This target is a bacterial plasmid stabilization protein, a name often given to the toxin half of a toxin-antitoxin pair. The binder is an antibody Fv, made of a heavy and a light variable domain. Everything said here about structure and binding comes from computation; none of it has been measured at the bench.

The target's sequence: MKIEIRSSLLKDIKKIQKAQKLRLEEVYLSLKECEEIAQIPNIKKLKGFENFYRIRIGDYRLGLAIEDDMVILLHFLHRKDIYKFFP

The starting binder, heavy chain then light chain: VH: EVQLLESGPELVRLGASVKVSCKASGYTFTYHDMYWVKQSHGKSLEWIGYIFAGNGGTSYNQKFKGKATLTVDKSSSTAFMHLNSLTSEDSAVYYCARDDLDLFTDHYEYYWGQGTSVTVSS VL: DIVMTQAAPSVPVTPGESVSISCRSSKSFPYRNRLINLYWFLQRPGQSPQLLIYRVSNRYSGVPDRFSGSGSGTAFTLRISKVEAEDVGVYYCMQDTHEPPTFGGGTKLDVK

Predicted starting complex, target first:
């Protein structure tokens, strides 16, 4: 799948411990190789939104949108913080 | 410029303790792990453990549990390694090290301190 | 713990020759090569280690292109083409894919 990385995500990951960055990278590579978003483990569609999803990665959440067959990575934050900024 | 400046050489007695410091500059100290590595004379490098400066969380190589204690002082951007109950086997050069993965750009940074020689004498 | 083995403790080389340094892990890394945190460090006499290669094959900033890394599974190689006198030192592989990070025993490059 095609992936766009937004500056909001790049800002989030600067202060994230390396171990969590590595887990995010693993998921990113899986997103690139998958044919359908439903194939990704621990993904959920956000209730009340048509095209926003989150992926659970330990205590962290990857916030993303899907637009015109493009996966847009928006935020990667701790579960306690992500819904202050995402969607 | 990233720098890791370690404390100077230590000559210590059997059974004593020593505290090695590693002062960090040139980056946001609280966003990174600090690694500690032992190099005994004529031997390879051994990973002691690491501490995440943001929350003080530690992980130790099992071999060094009970021997080494890692701490940080956020206000001075300094990491510390305390070694207790010193024996001749603890005589080594001790390094602090820090890496940073710049995700999605394939840039990587890896910095070492200059090393602290610890010599345990009887 | 994953044991990293560098079978050759020393390799003699003449300046201008090419050399390969081997590193073998006790456990296969089944991840994609981008996710294998395998490093090569050089420790020159009297100095701290310095990074040469990260993630199997990526040259660190400022490292000459005569240094290259390769490998997969359990077998990894550092190649130095056209060795120079300044390349003298001990070369260590290190894995940081699985905790704890572990180093190879080192291979001394004995130039001339």
């Amino acid at each position: 799948m095609k992936i766009e990385i937004r500056s909001s995500l790049l800002k989030d990951i600067k202060k994230i411990q390396k171990a969590q960055k590595l887990r995010l990278e693993e998921v990113y590579l899986s997103l690139k190789e998958c044919e359908e978003i439903a194939q990704i483990p621990n993904i959920k569609k956000l209730k009340g939104f048509e095209n926003f999803y989150r992926i659970r990665i330990g205590d962290y959440r990857l916030g993303l949108a899907i637009e015109d067959d493009m996966v847009i990575l928006l935020h990667f934050l701790h579960r306690k913080d992500i819904y202050k900024f995402f969607p | 410029e990233v720098q890791l400046l370690e404390s100077g050489p230590e000559l210590v007695r059997l059974g004593a303790s020593v505290k090695v410091s590693c002062k960090a500059s040139g980056y946001t100290f609280t966003y990174h792990d600090m690694y500690w590595v032992k190099q005994s004379h004529g031997k390879s490098l051994e990973w002691i453990g690491y501490i995440f400066a943001g929350n003080g969380g530690t992980s130790y190589n099992q071999k060094f549990k009970g021997k080494a204690t890692l701490t940080v002082d956020k206000s001075s951007s300094t990491a510390f390694m305390h070694l207790n109950s010193l024996t001749s086997e603890d005589s080594a050069v001790y390094y602090c090290a820090r890496d940073d993965l710049d995700l999605f750009t394939d840039h990587y940074e890896y910095y070492w301190g200059q090393g602290t020689s610890v010599t345990v004498s009887s | 713990d994953i044991v990293m083995t560098q079978a050759a403790p020393s390799v003699p080389v003449t300046p201008g020759e090419s050399v390969s340094i081997s590193c073998r892990s006790s456990k296969s890394f089944p991840y994609r090569n981008r996710l294998i945190n395998l490093y090569w460090f050089l420790q020159r006499p009297g100095q701290s280690p310095q990074l040469l290669i990260y993630r199997v094959s990526n040259r660190y900033s400022g490292v000459p292109d005569r240094f290259s890394g390769s490998g997969s599974g359990t077998a990894f190689t550092l190649r130095i083409s056209k060795v120079e006198a300044e390349d003298v030192g001990v070369y260590y592989c290190m894995q940081d894919t699985h905790e704890p990070p572990t180093f190879g025993g080192g291979t001394k490059l004995d130039v001339k």

Residues are numbered straight along each chain as shown, not by an antibody scheme. The site is mostly two target helices and the loop between them, with Ile5 contributed by a neighboring strand. It has a greasy patch (Ile5, Ile13, Leu24, Tyr28, Leu29), a run of positive charge (Lys14, Lys15, Lys18, Lys21) and a negative edge (Glu25, Glu26, Glu33).

In the starting model, heavy Phe104 and Leu103, both in CDR-H3, cover the greasy patch. Heavy Asp99 and Asp100 and light Asp96 form salt bridges with target lysines, while light Arg32 and Arg55 do the same with Glu33 and Glu25. Heavy Asp33 hydrogen-bonds to Gln17 in the loop. This design is the first running best.

The first candidate combines heavy Tyr31 to Thr, heavy Leu103 to Lys and heavy Phe104 to Trp. Binding outlook: likely strongly negative. Before the edits, Tyr31 rests on Lys15, Leu103 lies among Ile13, Lys21, Leu24 and Glu25, and Phe104 fills a pocket formed by Ile5, Ile13, Leu24 and Tyr28. Afterwards the model finds no docking it can trust, so no new contacts can be read. One plausible reason is that Lys103 brings a positive charge to a greasy spot beside Lys21. The starting design remains the running best.

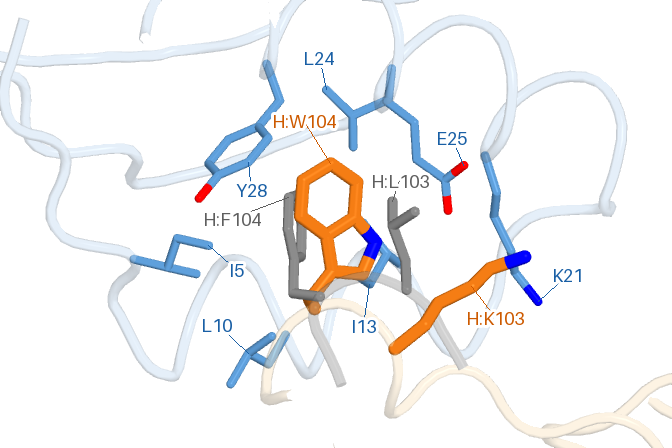
Heavy Phe104 to Trp and heavy Leu103 to Lys, with the old side chains in gray, the new ones in orange, and target residues Ile5, Leu10, Ile13, Lys21, Leu24, Glu25 and Tyr28 in blue. Throughout, dashed lines are the polar contacts of just the one model drawn; the text counts only contacts that most of the models share.

For the variant with heavy Tyr31 to Arg, heavy Phe52 to Tyr and heavy Phe104 to Gln, binding to the target probably deteriorates sharply. Phe52, in CDR-H2, had been lying against Gln17, and Phe104 was again the side chain in the greasy pocket. The predicted complex loses its definition, and the three effects can't be separated. Gln104 is a likely contributor, since it puts a polar group where the target offers mainly hydrophobic surface. The running best is unchanged.

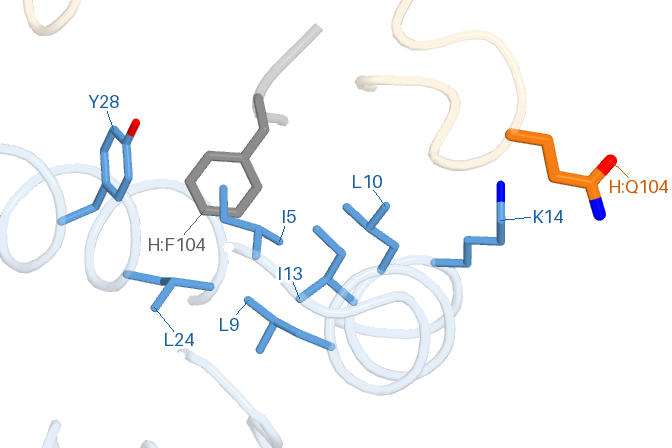
Heavy Phe104 to Gln, with the variant laid onto the earlier design's pose, near target residues Ile5, Leu9, Leu10, Ile13, Lys14, Leu24 and Tyr28.

Against the running best, heavy Asp33 to Asn, heavy Leu101 to Gln and heavy Tyr108 to Asn are together predicted to leave a far poorer binder. Asp33 had held Gln17, Leu101 had touched Leu22 and hydrogen-bonded to Lys21 through its own backbone, and Tyr108 had hydrogen-bonded to Lys18. With all three changed, the model is unsure where the antibody sits. Asn108 is much smaller than tyrosine and may not reach Lys18, though the test doesn't isolate it. None of these edits is kept.

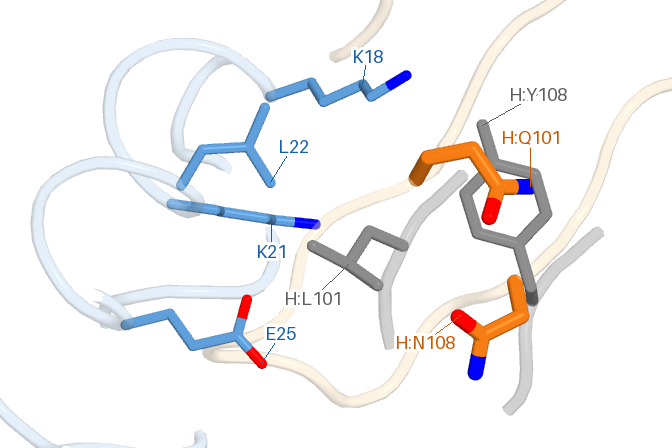
Heavy Leu101 to Gln and heavy Tyr108 to Asn, with the variant laid onto the earlier design's pose, near target residues Lys18, Lys21, Leu22 and Glu25.

Binding-wise, the variant with heavy Tyr108 to Val and light Arg34 to Ile is predicted to be impaired. Tyr108 had hydrogen-bonded to Lys18, and Arg34, in CDR-L1, had lain along Leu29. Neither replacement keeps a lasting contact with the target. Valine has no polar side-chain group with which to replace the tyrosine's hydrogen bond, which may explain part of the loss. The starting design still leads.

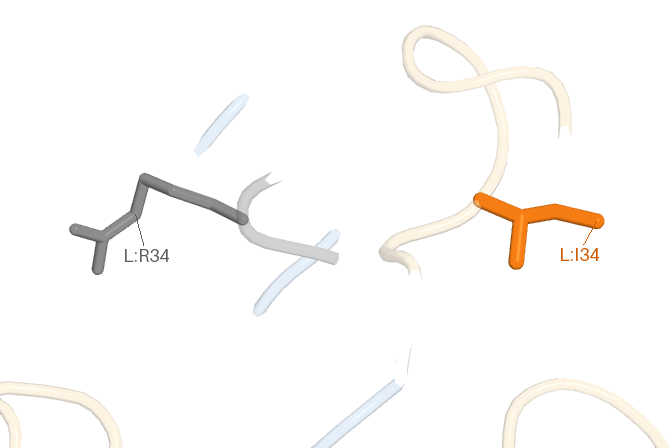
Light Arg34 to Ile, with the old binder laid onto the new pose and no target residue close enough to be drawn.

Following heavy Tyr31 to Arg, light Arg32 to Leu and light Asp96 to Glu, predicted binding to the target is greatly reduced. Light Arg32 had paired with Glu33 and covered Leu29, while light Asp96, in CDR-L3, had paired with Lys18. No dependable arrangement replaces those contacts. Leu32 can't form a salt bridge with Glu33, a likely cost. Glu96 keeps its negative charge, so charge alone gives no reason to blame that edit. The set is dropped.

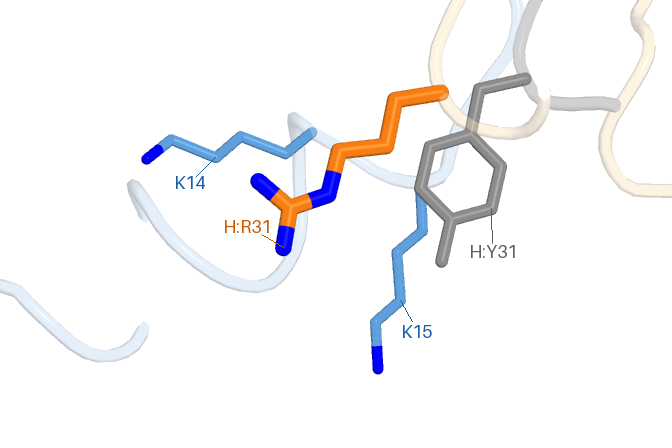
Heavy Tyr31 to Arg beside target residues Lys14 and Lys15.

The next candidate carries heavy Tyr31 to Asn, heavy Asp99 to Asn and heavy Tyr108 to Phe. Binding outlook: likely strongly negative. Asp99 is the central residue here, because it both touches Lys18 and forms a salt bridge with it, while Tyr108 hydrogen-bonds to the same lysine. The variant's docking can't be modelled with any certainty. Asn99 gives up the negative charge that pairs with Lys18, which probably hurts, although the other two edits may also matter. The running best stays put.

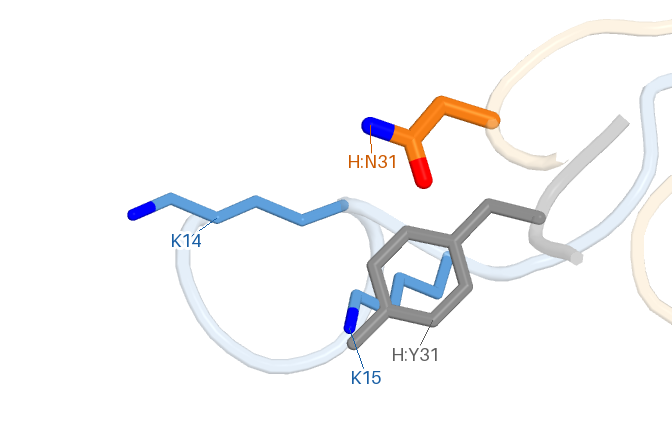
Heavy Tyr31 to Asn beside target residues Lys14 and Lys15.

For the variant with heavy Asp100 to Tyr and light Arg55 to Asn, binding to the target probably deteriorates by a wide margin. Asp100 had formed a salt bridge with Lys21, and light Arg55, in CDR-L2, had formed one with Glu25. Both replacements are uncharged, so neither salt bridge can survive. That is a reasonable explanation for the docking becoming uncertain, but not a way to divide the blame. The starting design goes forward again.

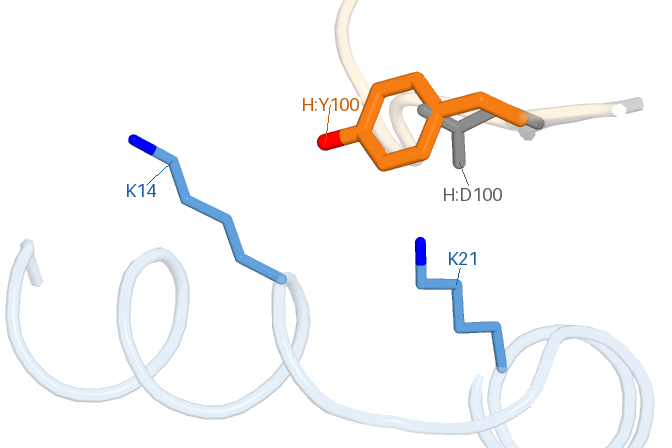
Heavy Asp100 to Tyr near target residues Lys14 and Lys21.

Against the running best, heavy Asp33 to Glu with heavy Gly57 to Asn is predicted to leave a better binder. Asp33 had bonded to Gln17; Glu33 still touches Gln17 but now also reaches Lys18, where its side chain hydrogen-bonds to the backbone. Gly57, in CDR-H2, had no lasting contact, whereas Asn57 hydrogen-bonds to Gln17. The longer acid and the added polar side chain plausibly outweigh what disappears elsewhere, including the salt bridge from heavy Asp100 to Lys21. Both edits carry forward in the new running best.

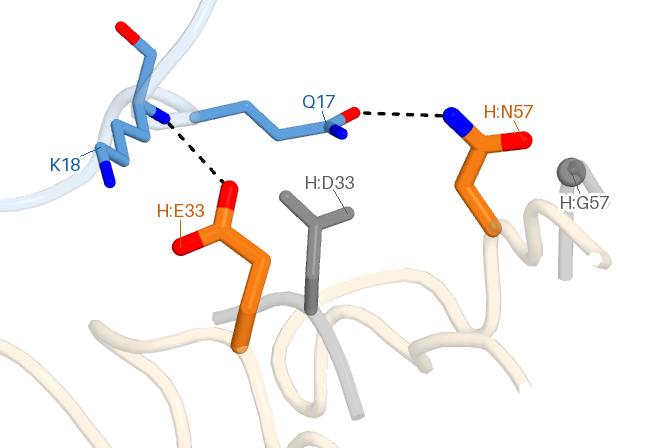
Heavy Asp33 to Glu and heavy Gly57 to Asn near target residues Gln17 and Lys18.

Binding-wise, the variant with heavy Tyr31 to Trp, heavy Asp106 to Asn and light Arg34 to His is predicted to be about unchanged. Trp31 covers Lys14 and Lys15 just as Tyr31 did, perhaps because both are large aromatic residues. Position 106 has no lasting contact before or after. His34 loses the arginine's contact with Leu29, while light Leu35 picks up Glu25. Small gains and losses could be canceling. With no clear advantage, the edits are left out.

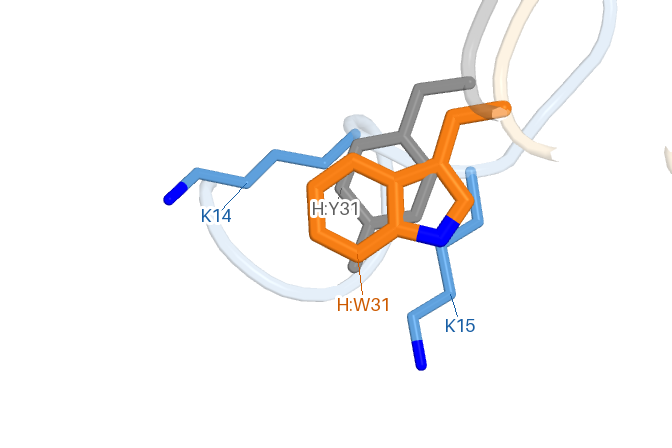
Heavy Tyr31 to Trp beside target residues Lys14 and Lys15.

Following heavy Phe52 to Met, heavy Asn57 to Arg and heavy Phe104 to Trp, predicted binding to the target is greatly reduced. In the running best, Phe52 covers Ile16 and Gln17, Asn57 hydrogen-bonds to Gln17, and Phe104 sits among Ile5, Leu9, Ile13, Leu24 and Tyr28. The variant yields no docking worth interpreting. Tryptophan is bulkier than phenylalanine and may not fit that pocket, but the two CDR-H2 edits could be just as costly. The running best holds.

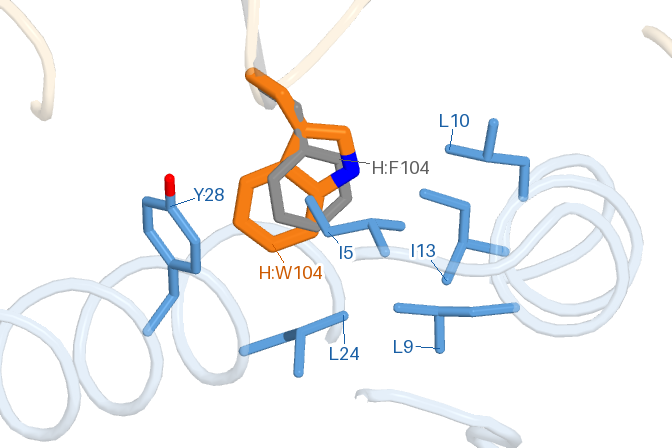
Heavy Phe104 to Trp near target residues Ile5, Leu9, Leu10, Ile13, Leu24 and Tyr28.

Next come heavy Tyr50 to Ala and light Arg34 to Ser. Binding outlook: likely strongly negative. Tyr50, in CDR-H2, hydrogen-bonds to Gln17 in the running best, and light Arg34 lies against Leu29. The predicted interface dissolves into uncertainty. Ala50 has neither the ring nor the polar group of tyrosine, so it can't keep that hydrogen bond, a probable part of the damage. Neither edit is adopted.

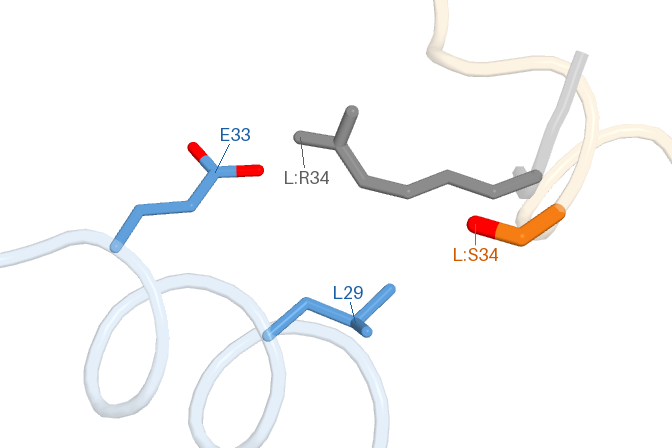
Light Arg34 to Ser near target residues Leu29 and Glu33.

For the variant with heavy Leu103 to Ile, light Asn33 to Phe and light Leu35 to Ile, binding to the target probably improves. Ile103 keeps Lys21, Leu24 and Glu25 but lets go of Ile13. Light Asn33 had no steady partner; Phe33 now covers Leu29, Ser30 and Glu33. Light Ile35 stays on Leu29 and adds Glu25. The new aromatic surface against Leu29 is a plausible source of the gain, though the three edits were not separated. All three join the running best.

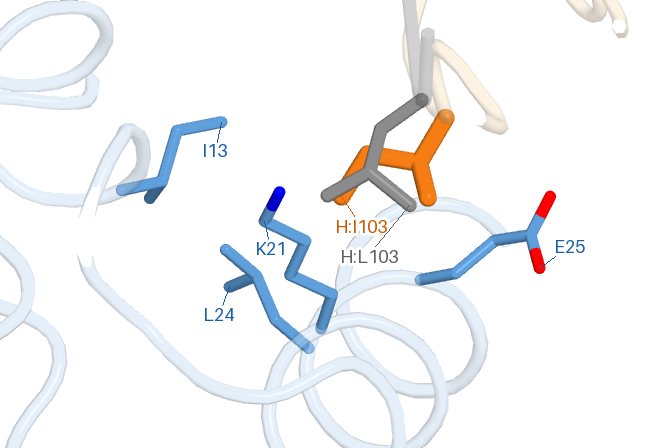
Heavy Leu103 to Ile near target residues Ile13, Lys21, Leu24 and Glu25.

Against the running best, heavy Tyr31 to Ser, heavy Asn57 to Asp and light Phe33 to Asn are predicted to leave a poorer binder. Ser31 only grazes Lys14 and Lys21, where Tyr31 had covered Lys14 and Lys15. Asp57 keeps the hydrogen bond to Gln17. Light Asn33 swaps the contacts of Phe33 for one with Glu26. Losing two aromatic side chains probably costs more than the new salt bridge from light Arg34 to Glu33 returns. The running best keeps Tyr31, Asn57 and Phe33.

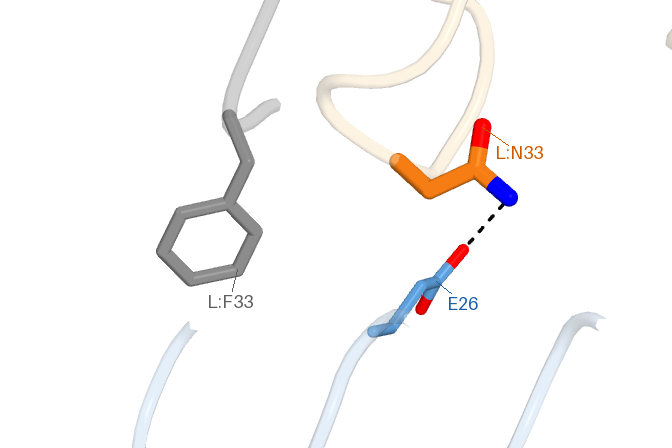
Light Phe33 to Asn, with the old binder laid onto the new pose, near target residue Glu26.

Binding-wise, the variant with heavy Tyr35 to Thr, light Arg32 to Tyr and light Arg55 to His is predicted to be severely impaired. Heavy Tyr35 makes only slight contact with Lys18 in the running best, and light Arg32 has no lasting partner there. Light Arg55 does have one, its salt bridge with Glu25. The variant's placement on the target is unclear. Histidine is less reliably charged than arginine and may hold Glu25 poorly, but the edits came as a set. All are set aside.

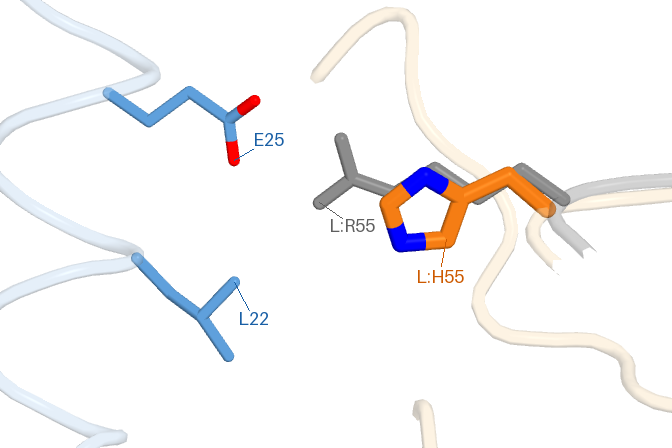
Light Arg55 to His near target residues Leu22 and Glu25.

Following heavy Asp106 to Asn, light Phe29 to Leu and light Tyr31 to Asn, predicted binding to the target is enhanced. Heavy Asp106 had placed a negative charge near the target's Glu25; Asn106 removes it and makes no steady contact of its own. The two CDR-L1 residues touch nothing lasting before or after. Relief of like-charge repulsion may help, but the same heavy edit appeared earlier in a set that changed little, so the credit remains open. This candidate becomes the running best.

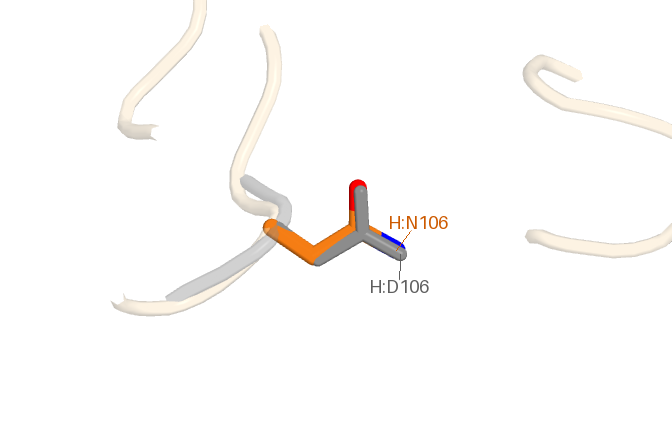
Heavy Asp106 to Asn, with no target residue close enough to be drawn.

The last candidate has heavy His32 to Asn, heavy Asp100 to Tyr and heavy Leu101 to Ile. Binding outlook: likely negative. Position 32 has no steady contact either way. Residue 100 brushes Lys21 with either side chain, and Ile101 grazes Leu22 and Glu25 as Leu101 did, adding a light touch on Lys21. These contacts don't explain the decline. Losing the negative charge of Asp100 near Lys21 might contribute. The edits are not kept.

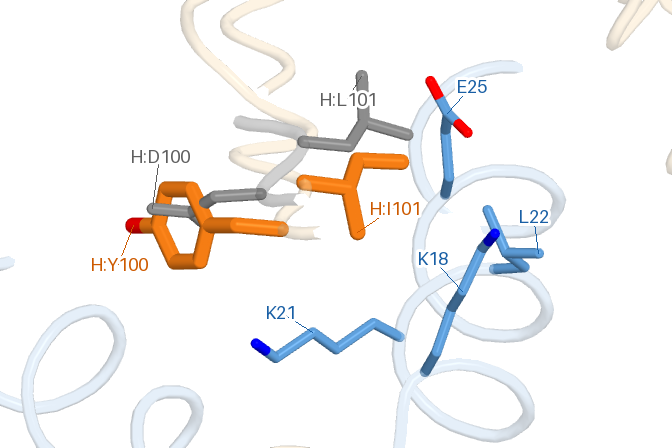
Heavy Leu101 to Ile and heavy Asp100 to Tyr near target residues Lys18, Lys21, Leu22 and Glu25.

The overall best is therefore the candidate that brought in heavy Asn106, light Leu29 and light Asn31. It also carries heavy Glu33, Asn57 and Ile103 and light Phe33 and Ile35, and it is predicted to bind far better than the start.

The final design, heavy chain then light chain: VH: EVQLLESGPELVRLGASVKVSCKASGYTFTYHEMYWVKQSHGKSLEWIGYIFAGNGNTSYNQKFKGKATLTVDKSSSTAFMHLNSLTSEDSAVYYCARDDLDIFTNHYEYYWGQGTSVTVSS VL: DIVMTQAAPSVPVTPGESVSISCRSSKSLPNRFRIINLYWFLQRPGQSPQLLIYRVSNRYSGVPDRFSGSGSGTAFTLRISKVEAEDVGVYYCMQDTHEPPTFGGGTKLDVK

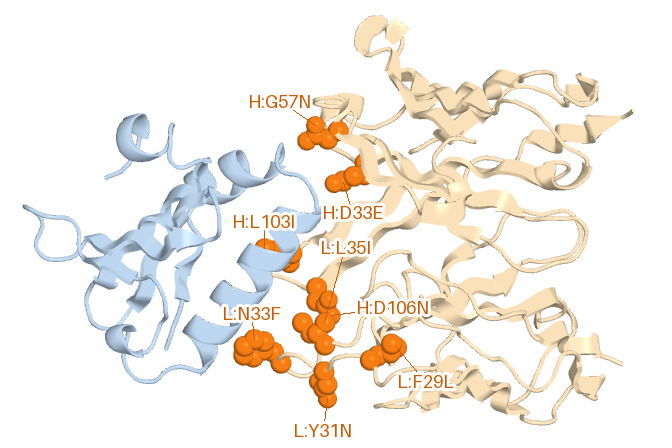
The whole final complex, with the target in pale blue, the binder in pale orange, and the side chains that differ from the start as orange spheres.

What does this target want from a binder? The predictions favor a greasy, aromatic center. Heavy Phe104 fills the pocket around Ile5, Leu9, Leu10, Ile13 and Tyr28, and every set that replaced it, with Trp or Gln, fared far worse. Beside it, heavy position 103 seems to suit a branched greasy residue; Ile was part of a gain and Lys part of a heavy loss. Light Phe33 extends this surface over Leu29.

Around that center, charges should oppose the target's own. Acids at heavy 99 and light 96 pair with Lys18, and light Arg55 and Arg32 answer Glu25 and Glu26. Sets that neutralized heavy Asp99, heavy Asp100, light Arg32 or light Arg55 all lost ground, though never as single edits. Near Glu25, a neutral residue at heavy 106 looks at least harmless and perhaps useful.

The loop calls for side chains that can hydrogen-bond. Heavy Glu33 reaches the backbone of Lys18 and heavy Asn57 holds Gln17, with heavy Phe52 lying alongside. Over Lys14 and Lys15, heavy position 31 appears to favor a large aromatic residue: Tyr is retained and Trp was tolerated, while sets with Thr, Asn, Ser or Arg declined.

The main things to avoid are polar or charged residues in the greasy pocket, extra positive charge facing the lysines, and the loss of acids that pair with them. Because the edits were tried in groups, these are leanings to test one at a time, not settled rules.